# Design review: a minibinder for a Fiersviridae coat protein

The target is a coat protein from the Fiersviridae, a family of small RNA bacteriophages. The site is a stretch of beta sheet, bordered by loops and a short helix, where exposed arginines lie among small and hydrophobic side chains.

Target sequence: MPSIANVTIKKNDGTTDIVYTAQAPSSGDGVPAVWKATSIGNAPAHQPEFRLSSREAGKGAKRALRSTYVYPHIATNSTTGLTTVVDRASADTNWNFPKGMPQADINEFVSQYANMLVSTLVKDCVKGGYAAS

Starting binder, 92 residues: GEEERRERARRRRERAERLFRAVMALSARLIASPDSSEELKQAARNERRWVREQYAKALKAIEDDKDDGGWNGPQADMYLDDIEEVLELLQQ

Here is the predicted structure of the unmutated complex.
Amino acid sequence: MPSIANVTIKKNDGTTDIVYTAQAPSSGDGVPAVWKATSIGNAPAHQPEFRLSSREAGKGAKRALRSTYVYPHIATNSTTGLTTVVDRASADTNWNFPKGMPQADINEFVSQYANMLVSTLVKDCVKGGYAAS
Amino acid sequence: GEEERRERARRRRERAERLFRAVMALSARLIASPDSSEELKQAARNERRWVREQYAKALKAIEDDKDDGGWNGPQADMYLDDIEEVLELLQQ
């Protein structure tokens, strides 16, 4: 089992780093590991957050994972300095693996799914809010 | 057993109702106060909308936990933590 650590990713420009700081490890089935981009804003409710939890499902017939990503849109009034949350974007993912699935197939599934999500076409569709036509 | 599951669900519902009521009461006072800027009032309205969504998700997860022994309970706790963060922000 991997130990929790900070995760550094690129911002939209593809060059600037943003660190998602480890907040809590998964202490057991169903309990999420938590990361926050703590450099954002002045309060925890301003900070983008990624949660990942896992459990054995179907009476041990499979391993399941769930993630949630919440991205607050914050605005700071340049005159008053007040920072507020305007709204939030979110994404949820469920992964399901049969207990007997070979590890090589699990690895390939995870790699191809992640690579699909970061592909230029899929990112452009999601940024624009429309499926490919 | 079943008794433990029912007790956990009850505690989660109690926490959910407590957090929801607290956010709704505080945000209503902020919106009604003549001391609140329009910017603060709008922020409170936005948070009310988000918290209603998280509350509904929490209640659904609590209900779904009855059929899937322990998976959805921690999911409910995640949504309740989201509401608690809003409460803490509004109390500042």

All structures and binding changes here are predictions from a computational model, not measurements.

The binder meets the target mainly through its second and third helices. From helix 2, E39, N46, E47 and W50 reach target N77, V85, V86, R88 and V70. Helix 3, from W71 to L89, runs from around target G30 and R55, past R51 and E49, to A45. Each mutant is compared with the baseline, the best design up to that point.

## 1. N46H+R49N

If the binder undergoes N46H+R49N, its complex with the target is predicted to form far less readily. In helix 2, N46 packs against target V86 and hydrogen-bonds to its backbone, while R49 only grazes target D87. A histidine ring may be unable to make that backbone bond, but the mutant has no reliable pose in which to check. The starting design remains the baseline.

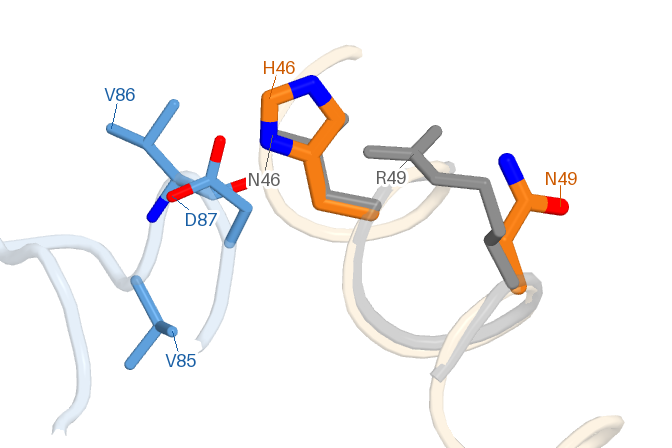
N46H+R49N overlaid on the baseline pose near target V85, V86 and D87, with old side chains gray, new ones orange and target residues blue. The close-ups each come from a single predicted structure, whose polar contacts are dashed; some don't hold up in repeat predictions, and the text doesn't count them.

## 2. W50M+M78S

W50M+M78S in the binder greatly weakens predicted binding. W50 in helix 2 lies against target V70 and R88, and M78 in helix 3 against target P32 and R51. Both substitutions shrink a packing side chain, so lost surface is a plausible cause, though the model cannot place this mutant with confidence.

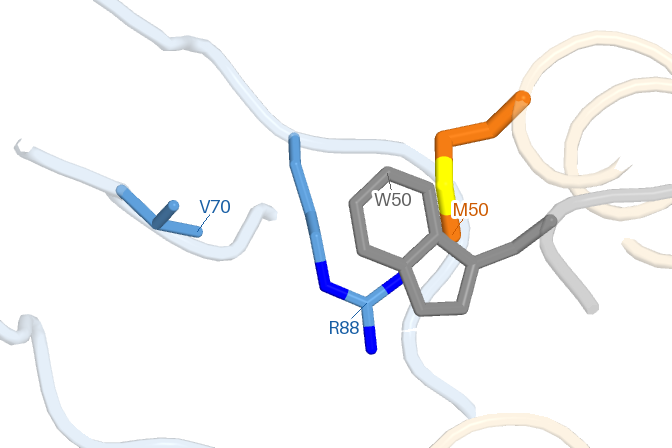
W50M beside target V70 and R88.

## 3. E47Y+D68Y

Mutant E47Y+D68Y is predicted to be strongly affinity-lowering. Binder E47 forms a salt bridge with target R88 and packs on V85, and the binder's loop residue D68 pairs with target R55. Tyrosine supplies neither negative charge, which may be why no dependable pose emerges.

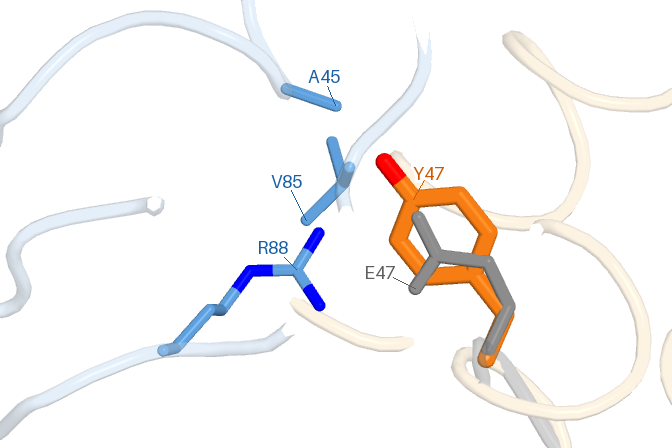
E47Y overlaid on the baseline pose, with target A45, V85 and R88.

## 4. P74Q+L89Y

The model suggests that P74Q+L89Y hinders recognition of the target. Early in helix 3, P74 rests on the target's G30 and V31 loop, and near the far end L89 rests on target A45. Both replacements are larger and more polar and may fit these small residues poorly, but the mutant's placement is too uncertain to tell.

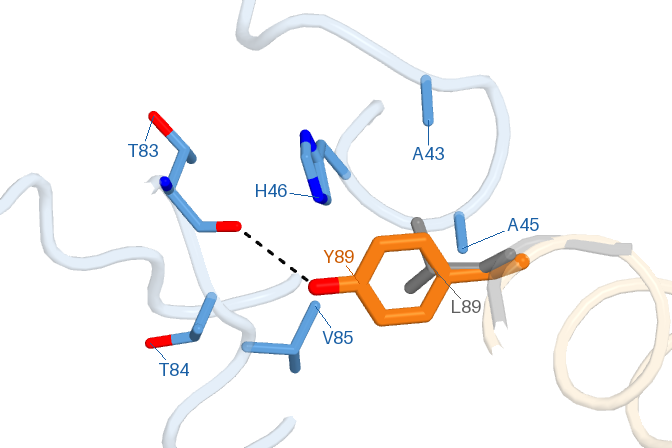
L89Y among target A43, A45, H46 and T83 to V85.

## 5. E47R+L89M

Predicted binding with E47R+L89M worsens sharply. Arginine at binder position 47 puts a positive charge where glutamate pairs with target R88, while methionine keeps position 89 hydrophobic. Repulsion is the likelier explanation, although no trustworthy pose supports it and the substitutions are not tested apart.

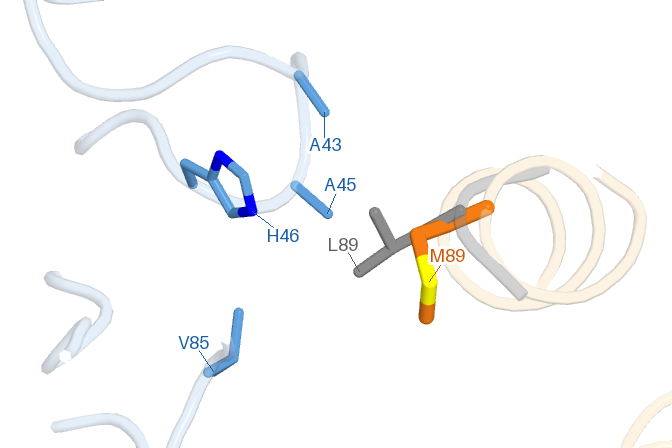
L89M overlaid on the baseline pose, with target A43, A45, H46 and V85.

## 6. E47D+M78P

With E47D+M78P, the complex is expected to form much less readily. Aspartate keeps the charge facing target R88 but shortens its reach. Proline removes the methionine that packs on target P32 and R51, and probably distorts helix 3. With the pose unresolved, this says little about whether aspartate alone would serve.

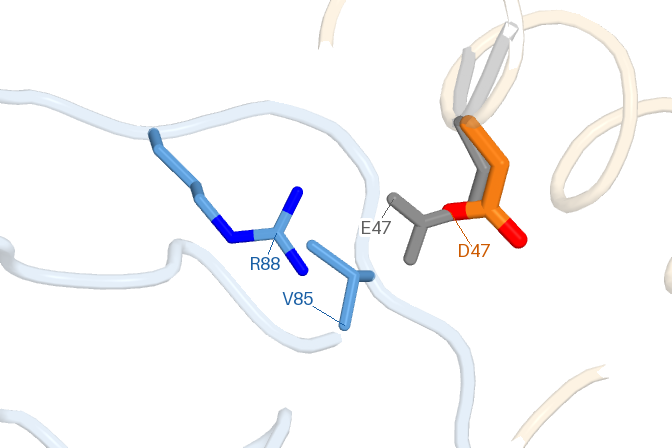
E47D overlaid on the baseline pose, with target V85 and R88.

## 7. A43V+P74E

A43V+P74E in the binder markedly weakens modelled binding. A43 in helix 2 just brushes target T84 and V85, where a branched valine could crowd the contact. P74E brings a negative charge to the target's G30 loop, next to D29. Either could hurt, and the model settles on no convincing arrangement.

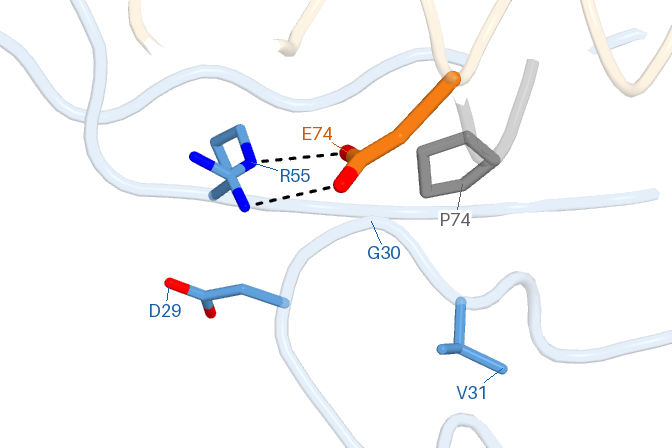
P74E beside target D29, G30, V31 and R55.

## 8. Q75M+M78L

Mutant Q75M+M78L is computed to be affinity-lowering. Both positions lie in helix 3, where Q75 lightly touches target R66 and M78 packs on target P32 and R51. The pair trades a polar amide for a hydrophobic chain and a flexible methionine for a branched leucine. No reliable pose shows which matters, and the baseline is still the starting design.

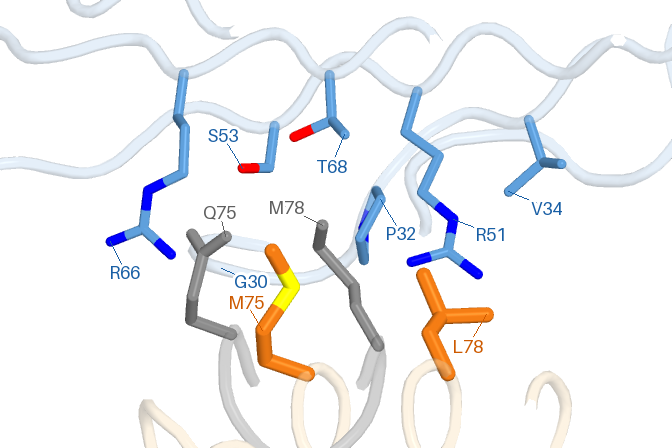
Q75M+M78L near target P32, R51, S53, R66 and T68.

## 9. G70N+P74N

The model suggests that G70N+P74N enhances recognition of the target. Position 70, in the loop before helix 3, makes no lasting target contact as either residue. N74 packs on target G30 and V31 as proline does, and binder Q75 now packs on target R66.

These modest contact changes do not fully explain the gain. Asparagine is shorter than the glutamine and glutamate tried at 74 and may suit the loop better, but the credit belongs to the pair. This mutant becomes the baseline.

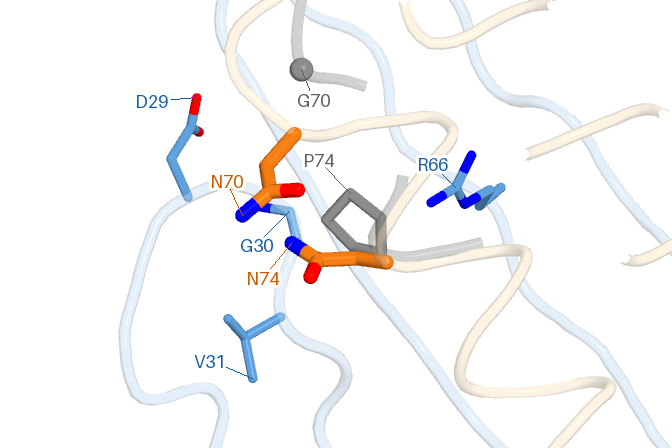
G70N+P74N with target D29, G30, V31 and R66.

## 10. G69N+D82W

Predicted binding with G69N+D82W improves greatly. Binder D82, in helix 3, forms a salt bridge with target R51 but sits close to the like charge of target E49. W82 instead hydrogen-bonds to E49 and packs on target T68 and V70. Binder D81 takes over the salt bridge with R51, while M78 loses its backbone hydrogen bond to that arginine.

Tryptophan plausibly suits this spot because its ring covers the sheet while its NH turns a repelling neighbor into a partner. The binder's loop residue N69 only skims target R55, so W82 looks like the main contributor, though it is not isolated. Both substitutions join the baseline.

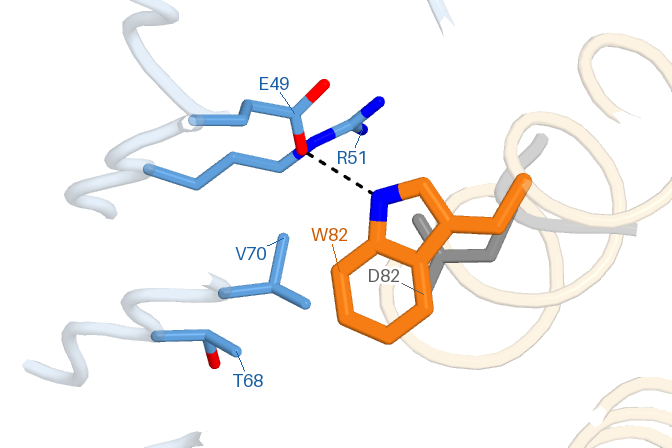
D82W with target E49, R51, T68 and V70.

## 11. E39R+L89K

If the binder undergoes E39R+L89K, the complex is predicted to form far less readily. E39 packs on and hydrogen-bonds to target N77, which R39 hardly reaches. L89 now packs on target A45 and H46; K89 keeps H46 and bonds to the backbone of target T83, but leaves A45. Binder E47 also gains packing on target V85. The new contacts apparently cannot offset the lost packing or the added positive charge.

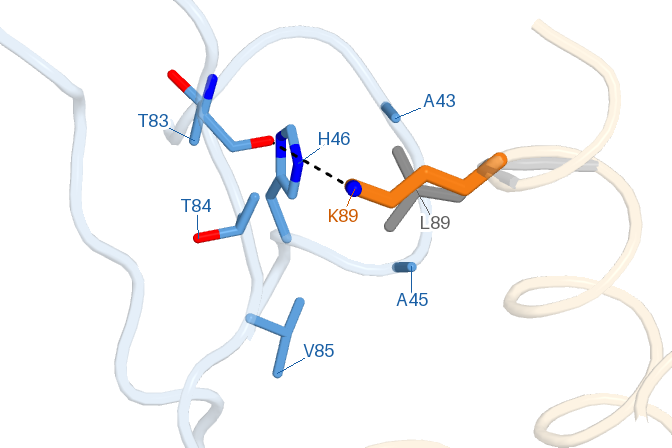
L89K among target A43, A45, H46 and T83 to V85.

## 12. E47V+N72Y

E47V+N72Y in the binder substantially weakens predicted binding. V47 gives up the salt bridge with target R88 and finds no stable contact in its place. Position 72 in helix 3 merely swaps a glancing touch on target R66 for one on R55. The lost salt bridge is the more probable cause, in line with the earlier mutants at 47.

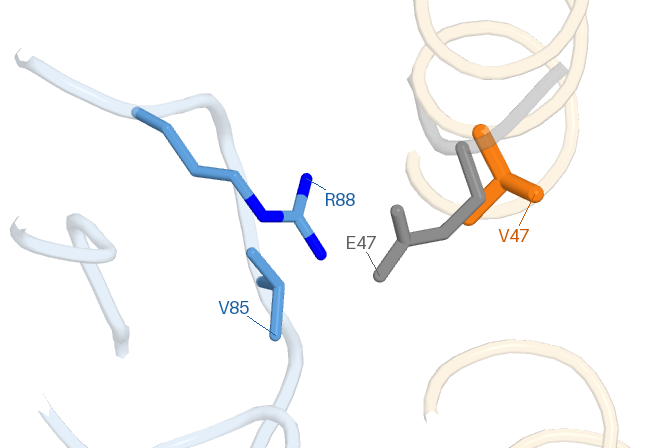
E47V beside target V85 and R88.

## 13. E39Y+L89Q

Mutant E39Y+L89Q is predicted to be affinity-lowering. Y39 packs on target N77 and T84 and hydrogen-bonds to T84 and the backbone of target A75, in place of the bond to N77. Q89 bonds to target H46 and the T83 backbone but, like lysine, loses A45. Exposed hydrogen bonds compete with water and may be worth less than the leucine's hydrophobic contact.

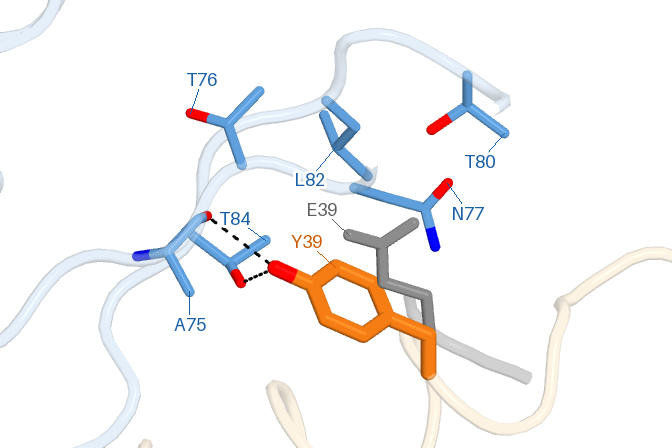
E39Y with target A75, N77, L82 and T84.

## 14. E39Q+W71Y

The model suggests that E39Q+W71Y impairs recognition of the target. Q39 keeps a hydrogen bond to target N77 and adds others to T84 and the A75 backbone, but no longer packs on N77. At the start of helix 3, W71 spans target G30, S53, S54, R55 and R66. Y71 still hydrogen-bonds to R66, yet loses the serines. Reduced packing at either position could account for the decline.

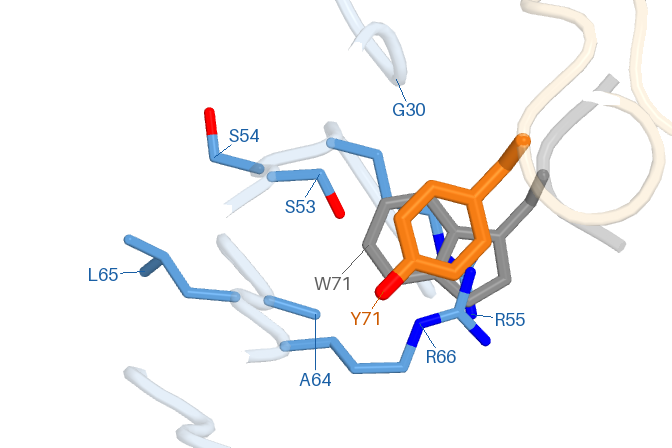
W71Y with target G30, S53, S54, R55 and R66.

## 15. E39I+L40I

Predicted binding with E39I+L40I holds about level. I39 still packs on target N77 without the hydrogen bond, and binder position 40 only grazes target L82 as either residue. Neither the charge nor the hydrogen bond at 39 therefore seems essential. With no clear gain, the baseline is kept.

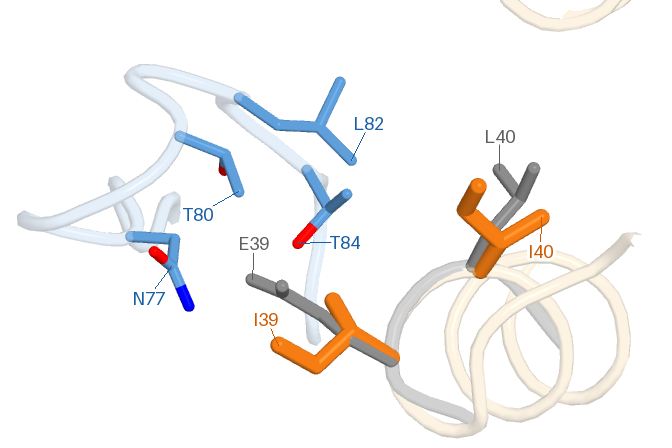
E39I+L40I with target N77, T80, L82 and T84.

## 16. E47Y+W50E

With E47Y+W50E, the complex is expected to form much less readily. Y47 packs on target V85 and bonds to its backbone but forfeits the R88 salt bridge. E50 scarcely touches target D87 and R88, so the relocated acid replaces neither that bridge nor the tryptophan's packing.

Binder Q54 and W82 pick up contacts with R88. However, N46 loses its bond to the target V86 backbone, and W82 loses target E49 and T68. Disturbing the contacts around R88 appears to unsettle both helices.

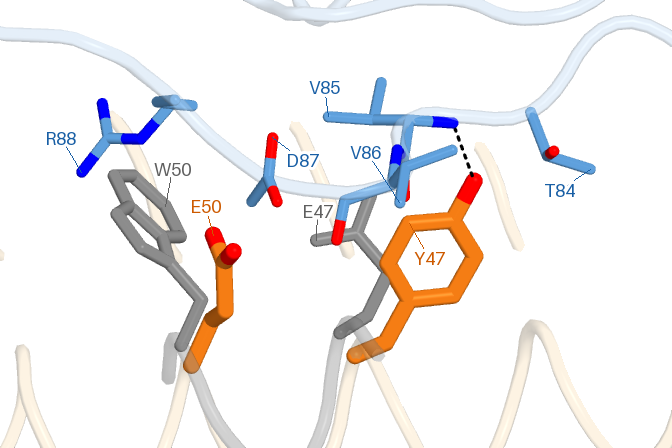
E47Y+W50E along target T84 to R88.

## 17. E47L+W82F

E47L+W82F in the binder severely weakens modelled binding. Leucine cannot form a salt bridge with target R88, and phenylalanine lacks the NH for bonding to target E49 and offers less surface to T68 and V70. No credible pose results, so these explanations rest on chemistry alone.

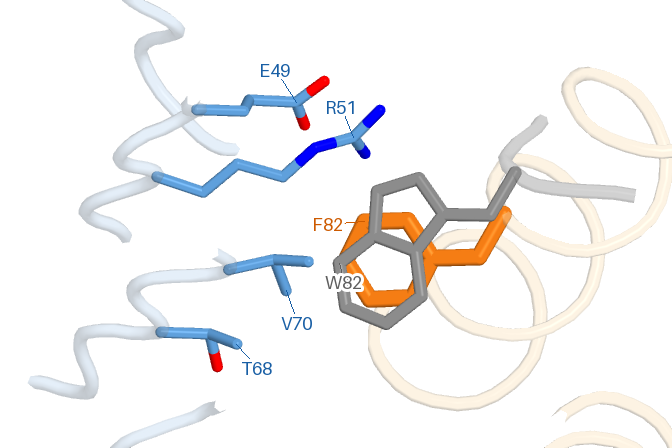
W82F with target E49, R51, T68 and V70.

## The resulting design

The best design is mutant 10, which carries G69N+G70N+P74N+D82W. It is predicted to bind far better than the starting design, and its interface is modelled with confidence.

Final binder: GEEERRERARRRRERAERLFRAVMALSARLIASPDSSEELKQAARNERRWVREQYAKALKAIEDDKDDNNWNGNQADMYLDWIEEVLELLQQ

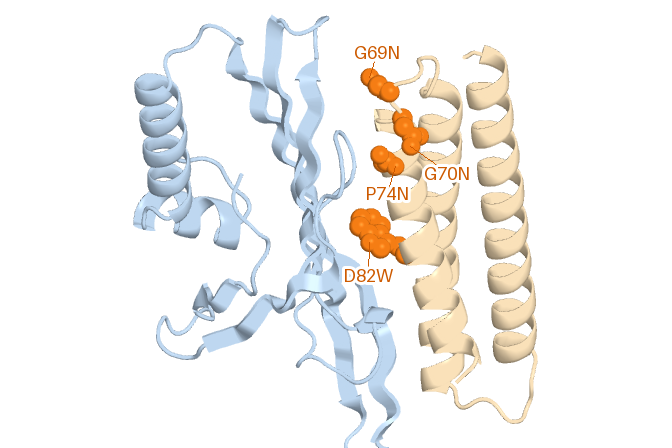
The whole final complex, with the target pale blue, the binder pale orange and side chains that differ from the start as orange spheres.

## What this target wants

The predictions favor broad aromatic packing on the sheet, with acids placed against its basic residues. Because substitutions come in pairs, preferences at single positions are inferences.

On helix 2, they favor glutamate at 47 and tryptophan at 50, both engaging target R88. Every mutant that alters either is predicted to bind far worse. N46 supplies a hydrogen bond to the target V86 backbone, and a small A43 fits against target T84. Position 39 accepts glutamate or isoleucine against target N77.

On helix 3, they favor tryptophan at 71 across target S53 to R55 and R66, and tryptophan at 82 over T68 and V70, bonded to E49. Between these, the final model has N74 bonded to the target G30 backbone, Q75 bonded to R66, M78 packed on R51 and T68, and D81 paired with R51. Farther along, binder E85 pairs with target K36, though it remains near E49, and a hydrophobic L89 covers A45 and H46. Asparagines at loop positions 69 and 70 accompany the gains with little direct contact.

The predictions argue against removing the acid facing R88, shrinking the interface tryptophans, returning an acid to position 82, or trading close packing for exposed hydrogen bonds at the edges of the site.